# Binder substitutions against the XisI protein

The target is the XisI protein from Cyanophyceae.

Target sequence: MDRLEQYRSTLETVLNEHAQLAAQVRAEHPNAPDTPAETIAICDPKTDNYLLITTGWTSKQRIHSILAHFRIINASICIEWNGIENLIEDLIDRGIPATAFLQATAQHPPRSTALQ

Starting binder sequence: MSRAEIALKKAKIVAENLKIVMKAAGDEDAEEIKDEYLEFIYDVYIKSGGNAEGMEEIYESVYKIYEDYLEYLRRQ

Predicted starting complex, target first:
């Protein structure tokens, strides 16, 4: 398996495991205060975009938020956003070298959907 | 992964939602929400098979989330 396919497989596996574990917590604790919205992994190897989002409702309001967003660009993993403690360490523990990761701010790209 | 490691992961998943819920609720309710979530997070952890070693890590994670939120508010 080449390096890029390894990155894709690892991102997909780790993000889906996170979403699955979040779903288990929600199912096991249906009466939790401010029951969290649904956590969804969106992994698209065609564009190399790998996201975790939370979407739905708490007891008080609409929730729609990106928890993490990674892209593979030029054989590196760009961290567009990460709000999850230890997610990067989990990816590294699964075999992605720490040097594969780049912060999006180091590239200073414009925040525009026209650049998609 | 051990049962206690899985329990810790579950607890931290609930903790990541705390940041989102505090932001949505506003500054006046943040401490109450943090305290309620901390109790819930501990309950998730213990019921999932967590042990004494993970309790401090959970507290540190929740405290960091809360302090980061207070810092965000001070900059607004």

All structures and binding outcomes described here come from computational prediction rather than measurement.

## G26P

Comparing G26P with the starting design, the predicted advantage goes to the variant. Gly26, in a binder loop, has no steady target contact, and proline only grazes the target's Gln61. Farther away, the binder's Val44 gains packing against target Val25, and its Lys47 against target His29. Proline restricts the backbone, so it may help by steadying the loop between helices. This candidate becomes the incumbent, the design to beat.

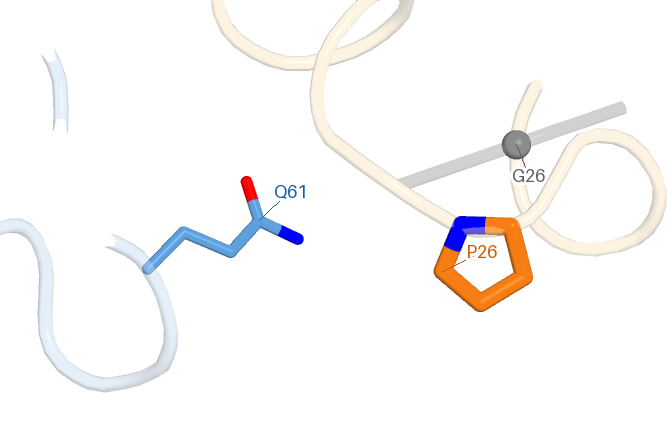
G26P beside target Gln61, with the old side chain in gray, the new one in orange and target residues in blue. Throughout, dashed lines are the polar contacts of just the one model drawn; a bond that most other predictions lack is treated as absent in the text.

## Y37L

Y37L in the binder is predicted to weaken binding. Tyr37, on the second helix, rests against Asp34 in a target loop, whereas leucine makes no lasting contact. Leucine is shorter and lacks both the ring and the hydroxyl, so it probably cannot reach this polar loop. Tyr37 stays.

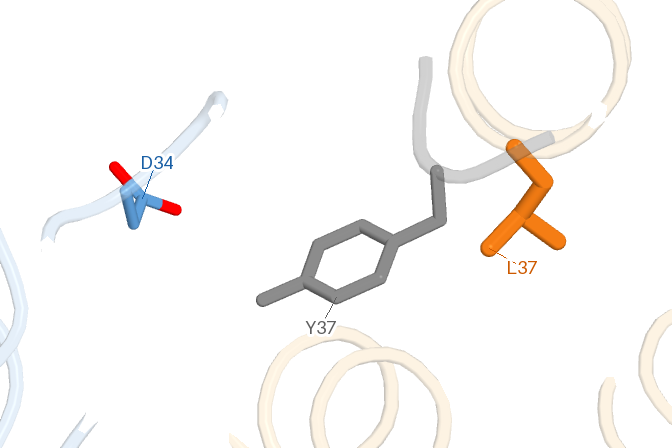
Y37L shown with target Asp34.

## E16Q/I20Y

The expected affinity of E16Q/I20Y marks a decline from the incumbent. Both positions lie on the binder's first helix. Gln16 keeps the packing against target Ile84 but loses the glutamate's hydrogen bond to target His18. Tyr20 still meets the target's Ser65 and Leu67 but gives up Thr54 and Ile63. A large ring may suit this patch poorly, though the pair cannot be separated. Neither substitution is kept.

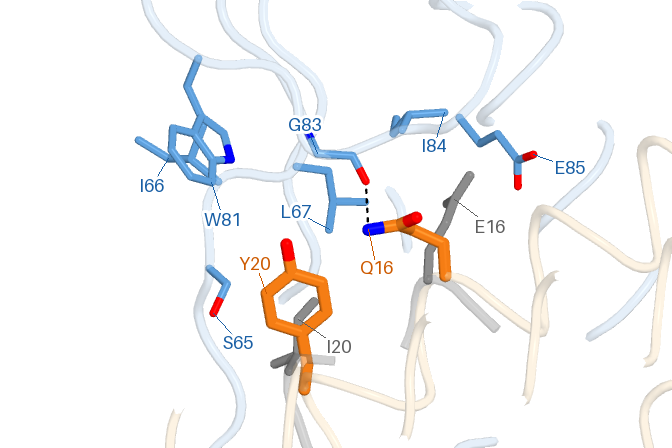
E16Q/I20Y near target Ser65, Leu67 and Ile84.

## K9H

The K9H variant shows reduced binding in the prediction. Lys9, on the first helix, lies against target Leu21 and forms a salt bridge with target Asp90. Histidine preserves the packing but loses the bridge. Since it is shorter and mostly uncharged at neutral pH, the missing charge pair is the likely cost, and Lys9 remains.

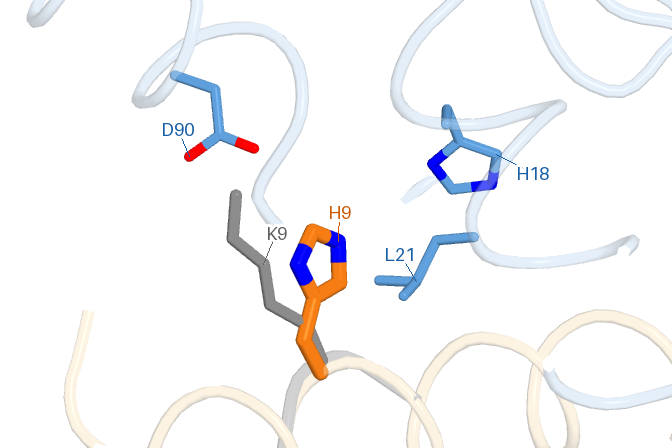
K9H with target His18, Leu21 and Asp90.

## N17W

N17W is predicted to make the binder more potent than the incumbent. Asn17, on the first helix, only brushes the target's Pro36, Ala37 and Thr54. Tryptophan packs against Ala22, Val25 and Arg26 on a target helix and Thr35 and Pro36 on the following loop, suggesting that its broad ring fills space that asparagine leaves empty.

Nearby, the binder's Val21 gains contact with target Pro36, its Phe40 reaches target Thr35, and its Asp43 hydrogen-bonds to target His29, although Lys47 stops packing there. Trp17 is carried forward.

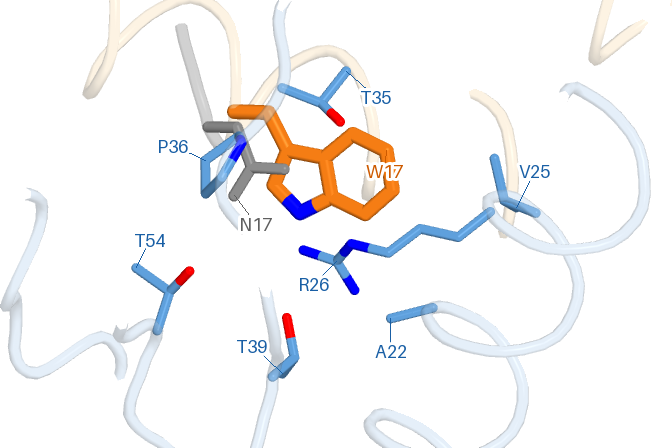
N17W among target Ala22, Val25, Arg26, Thr35 and Pro36.

## W17Y/I20L/V21I

Between W17Y/I20L/V21I and the incumbent, the prediction favors the incumbent by a wide margin. Tyr17 makes only glancing contacts where tryptophan packs broadly. Leu20 meets target Leu67 in place of Thr54 and Ile63, and Ile21 loses target Pro36. The binder shifts, and its Lys12 loses a salt bridge to target Glu85. Shrinking the ring at 17 plausibly unseats the first helix, but all three substitutions could contribute. The candidate is dropped.

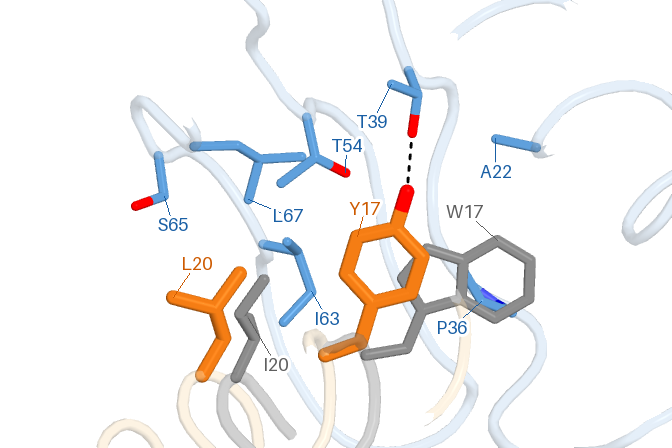
W17Y and I20L with target Ala22, Pro36, Thr54, Ile63 and Leu67.

## V14I/F40Y

V14I/F40Y greatly weakens modelled binding. On the first helix, Ile14 packs more fully against target Val25 than valine does. On the second, Phe40 spans the target loop residues His29, Ala32, Pro33 and Thr35, of which tyrosine retains only Ala32. The binder's Trp17, Val21 and Asp43 also lose contacts. The added hydroxyl may be hard to accommodate, or the larger Ile14 may crowd its neighbors. The incumbent stands.

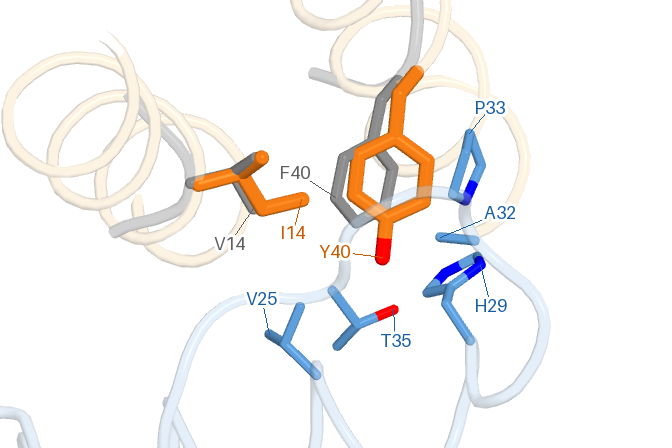
V14I/F40Y with target Val25, His29, Ala32, Pro33 and Thr35.

## A25S

Predicted affinity for A25S shows no real departure from the incumbent. Ala25, in a binder loop, just skims target Gln61, and serine has no steady contact. Exchanging small residues at the edge of the interface appears to matter little, and alanine is retained.

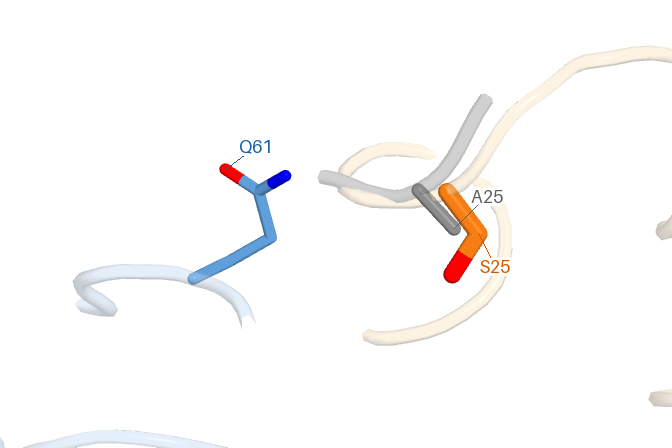
A25S beside target Gln61.

## K10R/K12Y/A24F

The K10R/K12Y/A24F variant has reduced computed binding. Of these first-helix substitutions, Arg10 preserves the salt bridge with target Glu28 but loses a hydrogen bond to target Gln24. Tyr12 lies against target Glu85 without the lysine's salt bridge. Phe24 keeps the contacts with target Gln61 and adds Ile63, while the binder's Lys9, Phe40 and Asp43 lose contacts. The added packing apparently fails to offset these losses, so the candidate is set aside.

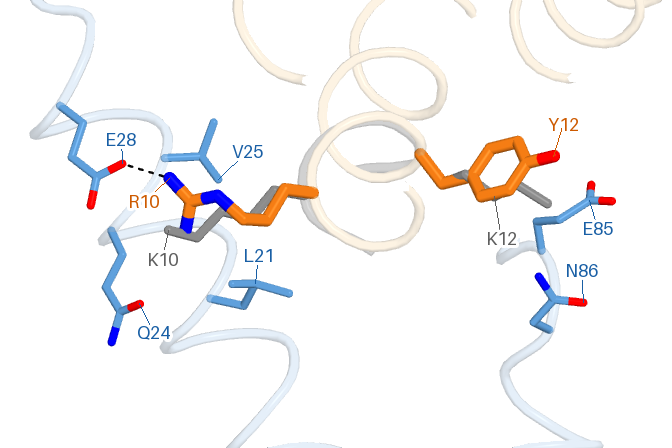
K10R and K12Y with target Leu21, Gln24, Val25, Glu28 and Glu85.

## E57D

E57D is expected to leave the binder about as potent as the incumbent. Glu57, on the third helix, sits near the target's Glu85, placing like charges together. Aspartate is shorter but remains negative and close by, so any repulsion presumably persists. Glu57 stays.

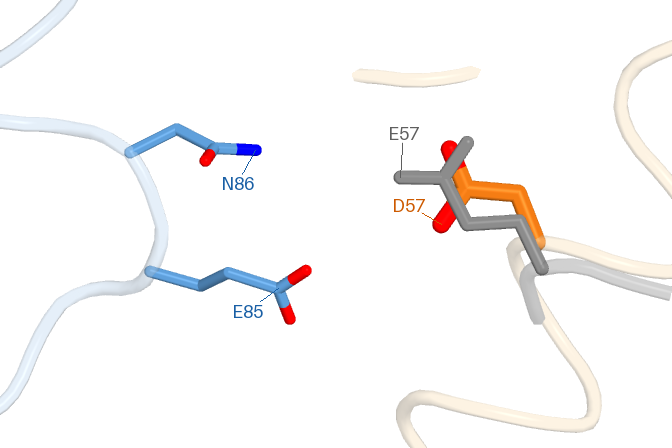
E57D near target Glu85 and Asn86.

## I20L/D29E/K47S

Set against the incumbent, I20L/D29E/K47S has the predicted advantage. Ile20 packs against Thr54 and Ile63 in this incumbent, and leucine extends that contact to Ser65 and Leu67 on a target strand. On the binder's second helix, Glu29 lightly touches target Lys60, while Ser47, like the lysine before it, only grazes target His29.

Leucine branches farther from the backbone and favors helices, making it a plausible contributor, though it is not tested alone. Its earlier poor showing comes alongside substitutions at 17 and 21. All three substitutions enter the incumbent.

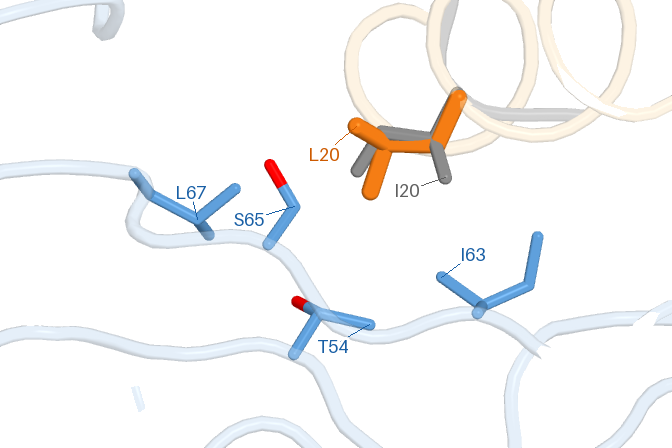
I20L against target Thr54, Ile63, Ser65 and Leu67.

## L20I/F40I/S47T

L20I/F40I/S47T weakens binding in the model. Ile20 reaches the same target residues as leucine, and Thr47 remains marginal. Ile40 holds on to the target's Ala32 and Pro33 but loses His29 and Thr35, and binder Val21 leaves target Pro36. The contacts suggest that isoleucine cannot cover the loop as a flat ring does, although the other substitutions may share the cost. None is adopted.

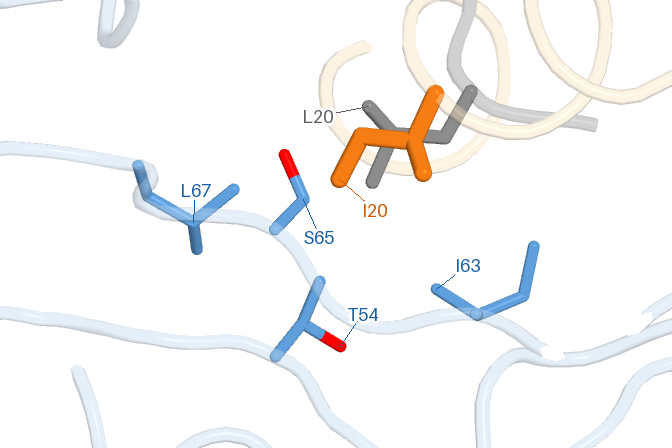
L20I with target Thr54, Ile63, Ser65 and Leu67.

## V44R

For V44R, computed affinity falls below that of the incumbent. Val44, on the second helix, packs against the target's Val25 and His29. Arginine gains a salt bridge with target Glu28 and a hydrogen bond to His29, but loses Val25, and binder Phe40 loses target Thr35. Polar groups must shed water to pair, so the new bonds may be worth less than the lost packing. Val44 is retained.

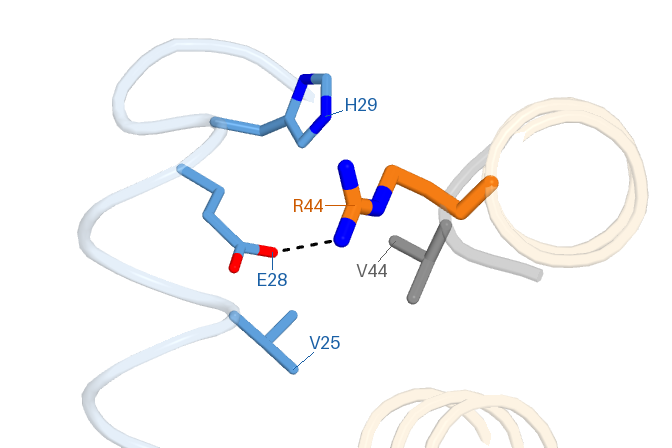
V44R with target Val25, Glu28 and His29.

## K9N/A24N

The K9N/A24N variant shows lower predicted binding. Asn9 loses the salt bridge to target Asp90 and scarcely reaches target Leu21. Asn24 adds target Ile63 to the existing Gln61 contact. The result agrees with K9H in suggesting a need for a long, positive side chain at 9, though Asn24 may also contribute. The incumbent is unchanged.

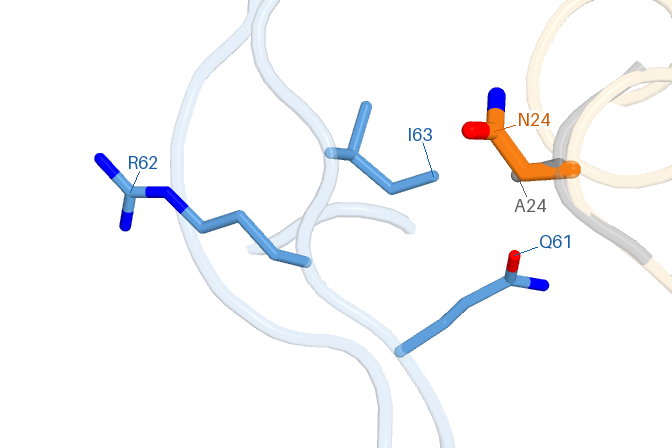
A24N beside target Gln61, Arg62 and Ile63.

## L20V/E29D/E36R

L20V/E29D/E36R is predicted to be about as potent as the incumbent. Val20 keeps the target's Thr54, Ile63 and Ser65 but loses Leu67, and Asp29 gives up the faint touch on target Lys60. Arg36, on the second helix, forms a salt bridge with target Asp34. Binder Tyr37 also packs against Asp34, while Phe40 loses target Pro33. Gains and losses may cancel, or each may be small. The incumbent holds its place.

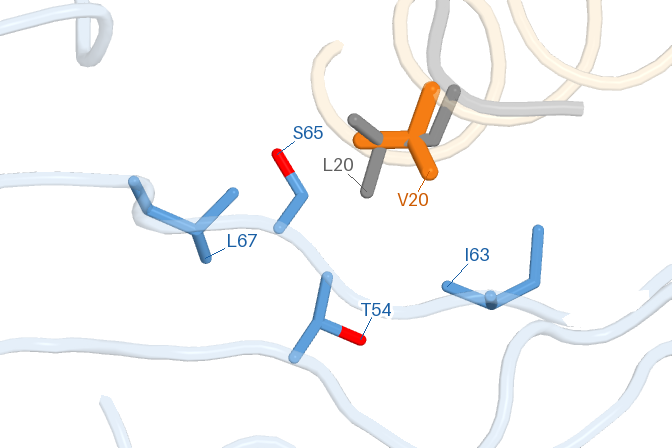
L20V with target Thr54, Ile63, Ser65 and Leu67.

## L20F/E36D/S61M

With L20F/E36D/S61M versus the incumbent, the predicted advantage lies with the incumbent. Phe20 contacts the same target residues as leucine, and Asp36 still only brushes target Pro33. Met61, on the third helix, loses the serine's light contact with target Glu85. Binder Lys12 also loses its bridge to Glu85, and Lys9 comes near the like-charged target Arg94. Bulk at 20 or 61 might disturb these charged contacts, but the cause is unresolved. The candidate is discarded.

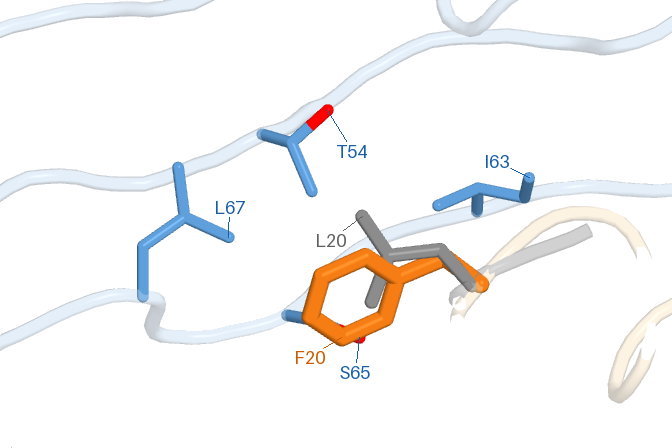
L20F against target Thr54, Ile63, Ser65 and Leu67.

## E16I/V21M

E16I/V21M strengthens predicted binding. Ile16 gives up the hydrogen bond to target His18 but packs against both Leu67 and Ile84, nonpolar target residues that suit a hydrocarbon side chain. Met21 reaches beyond target Pro36 to Asp34 and Thr58, as its longer, flexible chain allows. Either or both may supply the gain, and the His18 bond seems dispensable in this setting. Both are carried forward.

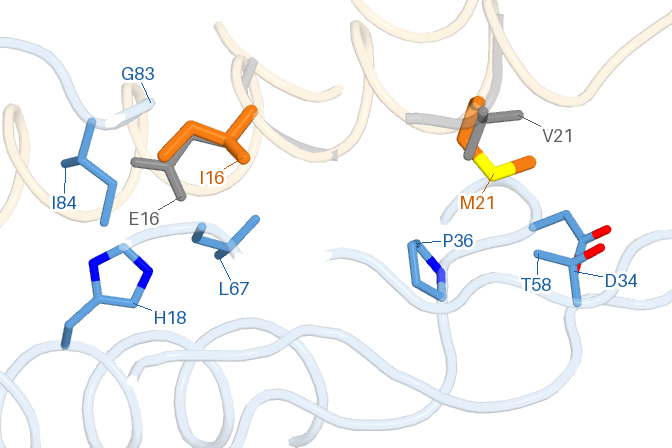
E16I/V21M with target His18, Asp34, Pro36, Thr58, Leu67 and Ile84.

## I6R/V14G/L20Q

Modelled affinity for I6R/V14G/L20Q declines steeply, and the binder can no longer be placed reliably on the target. In the incumbent, Ile6 and Val14 only skim target Leu21 and Val25, respectively, while Leu20 packs against target Thr54, Ile63 and Ser65. Glycine may destabilize the first helix, and glutamine replaces a nonpolar contact with a polar group, but without a dependable structure these remain guesses. The incumbent is kept.

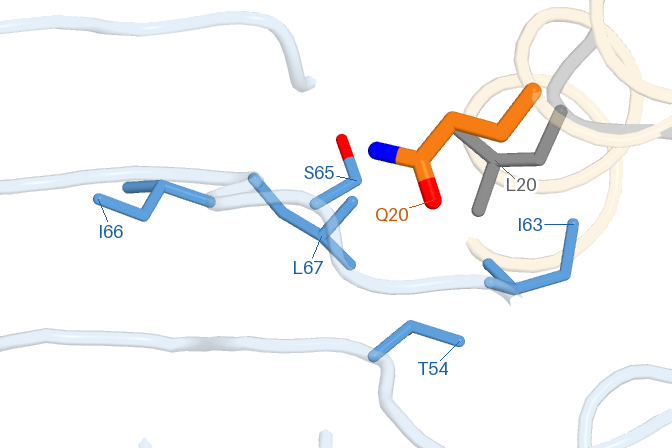
L20Q, laid onto the earlier design's pose, with target Thr54, Ile63, Ser65 and Leu67.

## The final design

The best design combines E16I/N17W/I20L/V21M/G26P/D29E/K47S. It is predicted to bind far better than the starting design, with a confidently modelled interface.

Final binder sequence: MSRAEIALKKAKIVAIWLKLMMKAAPDEEAEEIKDEYLEFIYDVYISSGGNAEGMEEIYESVYKIYEDYLEYLRRQ

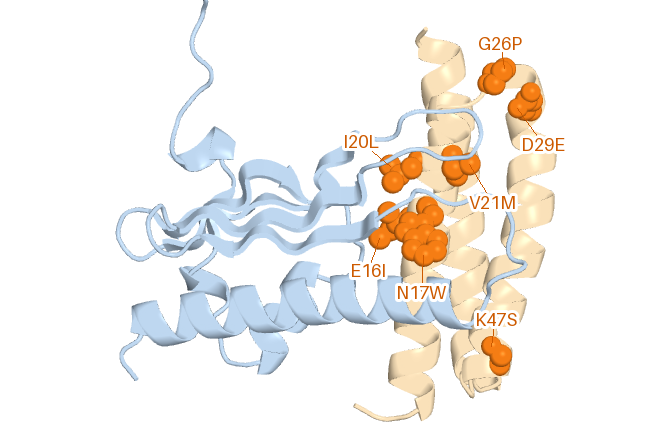
The final complex, with the target in pale blue, the binder in pale orange and side chains that differ from the start as orange spheres.

## What XisI wants from a binder

The predictions favor a first helix with a broad nonpolar face. Tryptophan at binder position 17, supported by its own single substitution, fits between the target's helix and its Thr35 and Pro36 loop segment. Position 20 seems to suit a medium aliphatic residue facing target Thr54, Ile63 and Ser65. Ile16 and Met21, favored as a pair, widen this face, and Ile13, never varied, packs against target His18, Leu21 and Ala22.

Around that face, the models favor binder Lys9 for target Asp90, and retain Lys10 for Glu28 and Lys12 for Glu85. On the binder's second helix, they prefer Tyr37 and Phe40 against the target loop and compact, nonpolar Val44 against target Val25 and His29. Proline is favored at binder loop position 26.

The predictions argue against removing the charge at 9, shortening Tyr37 to leucine, or trading Val44's packing for a salt bridge. More tentatively, because the substitutions come in groups, they discourage a smaller ring at 17, aromatic or polar residues at 20, replacing Phe40, and glycine within the first helix.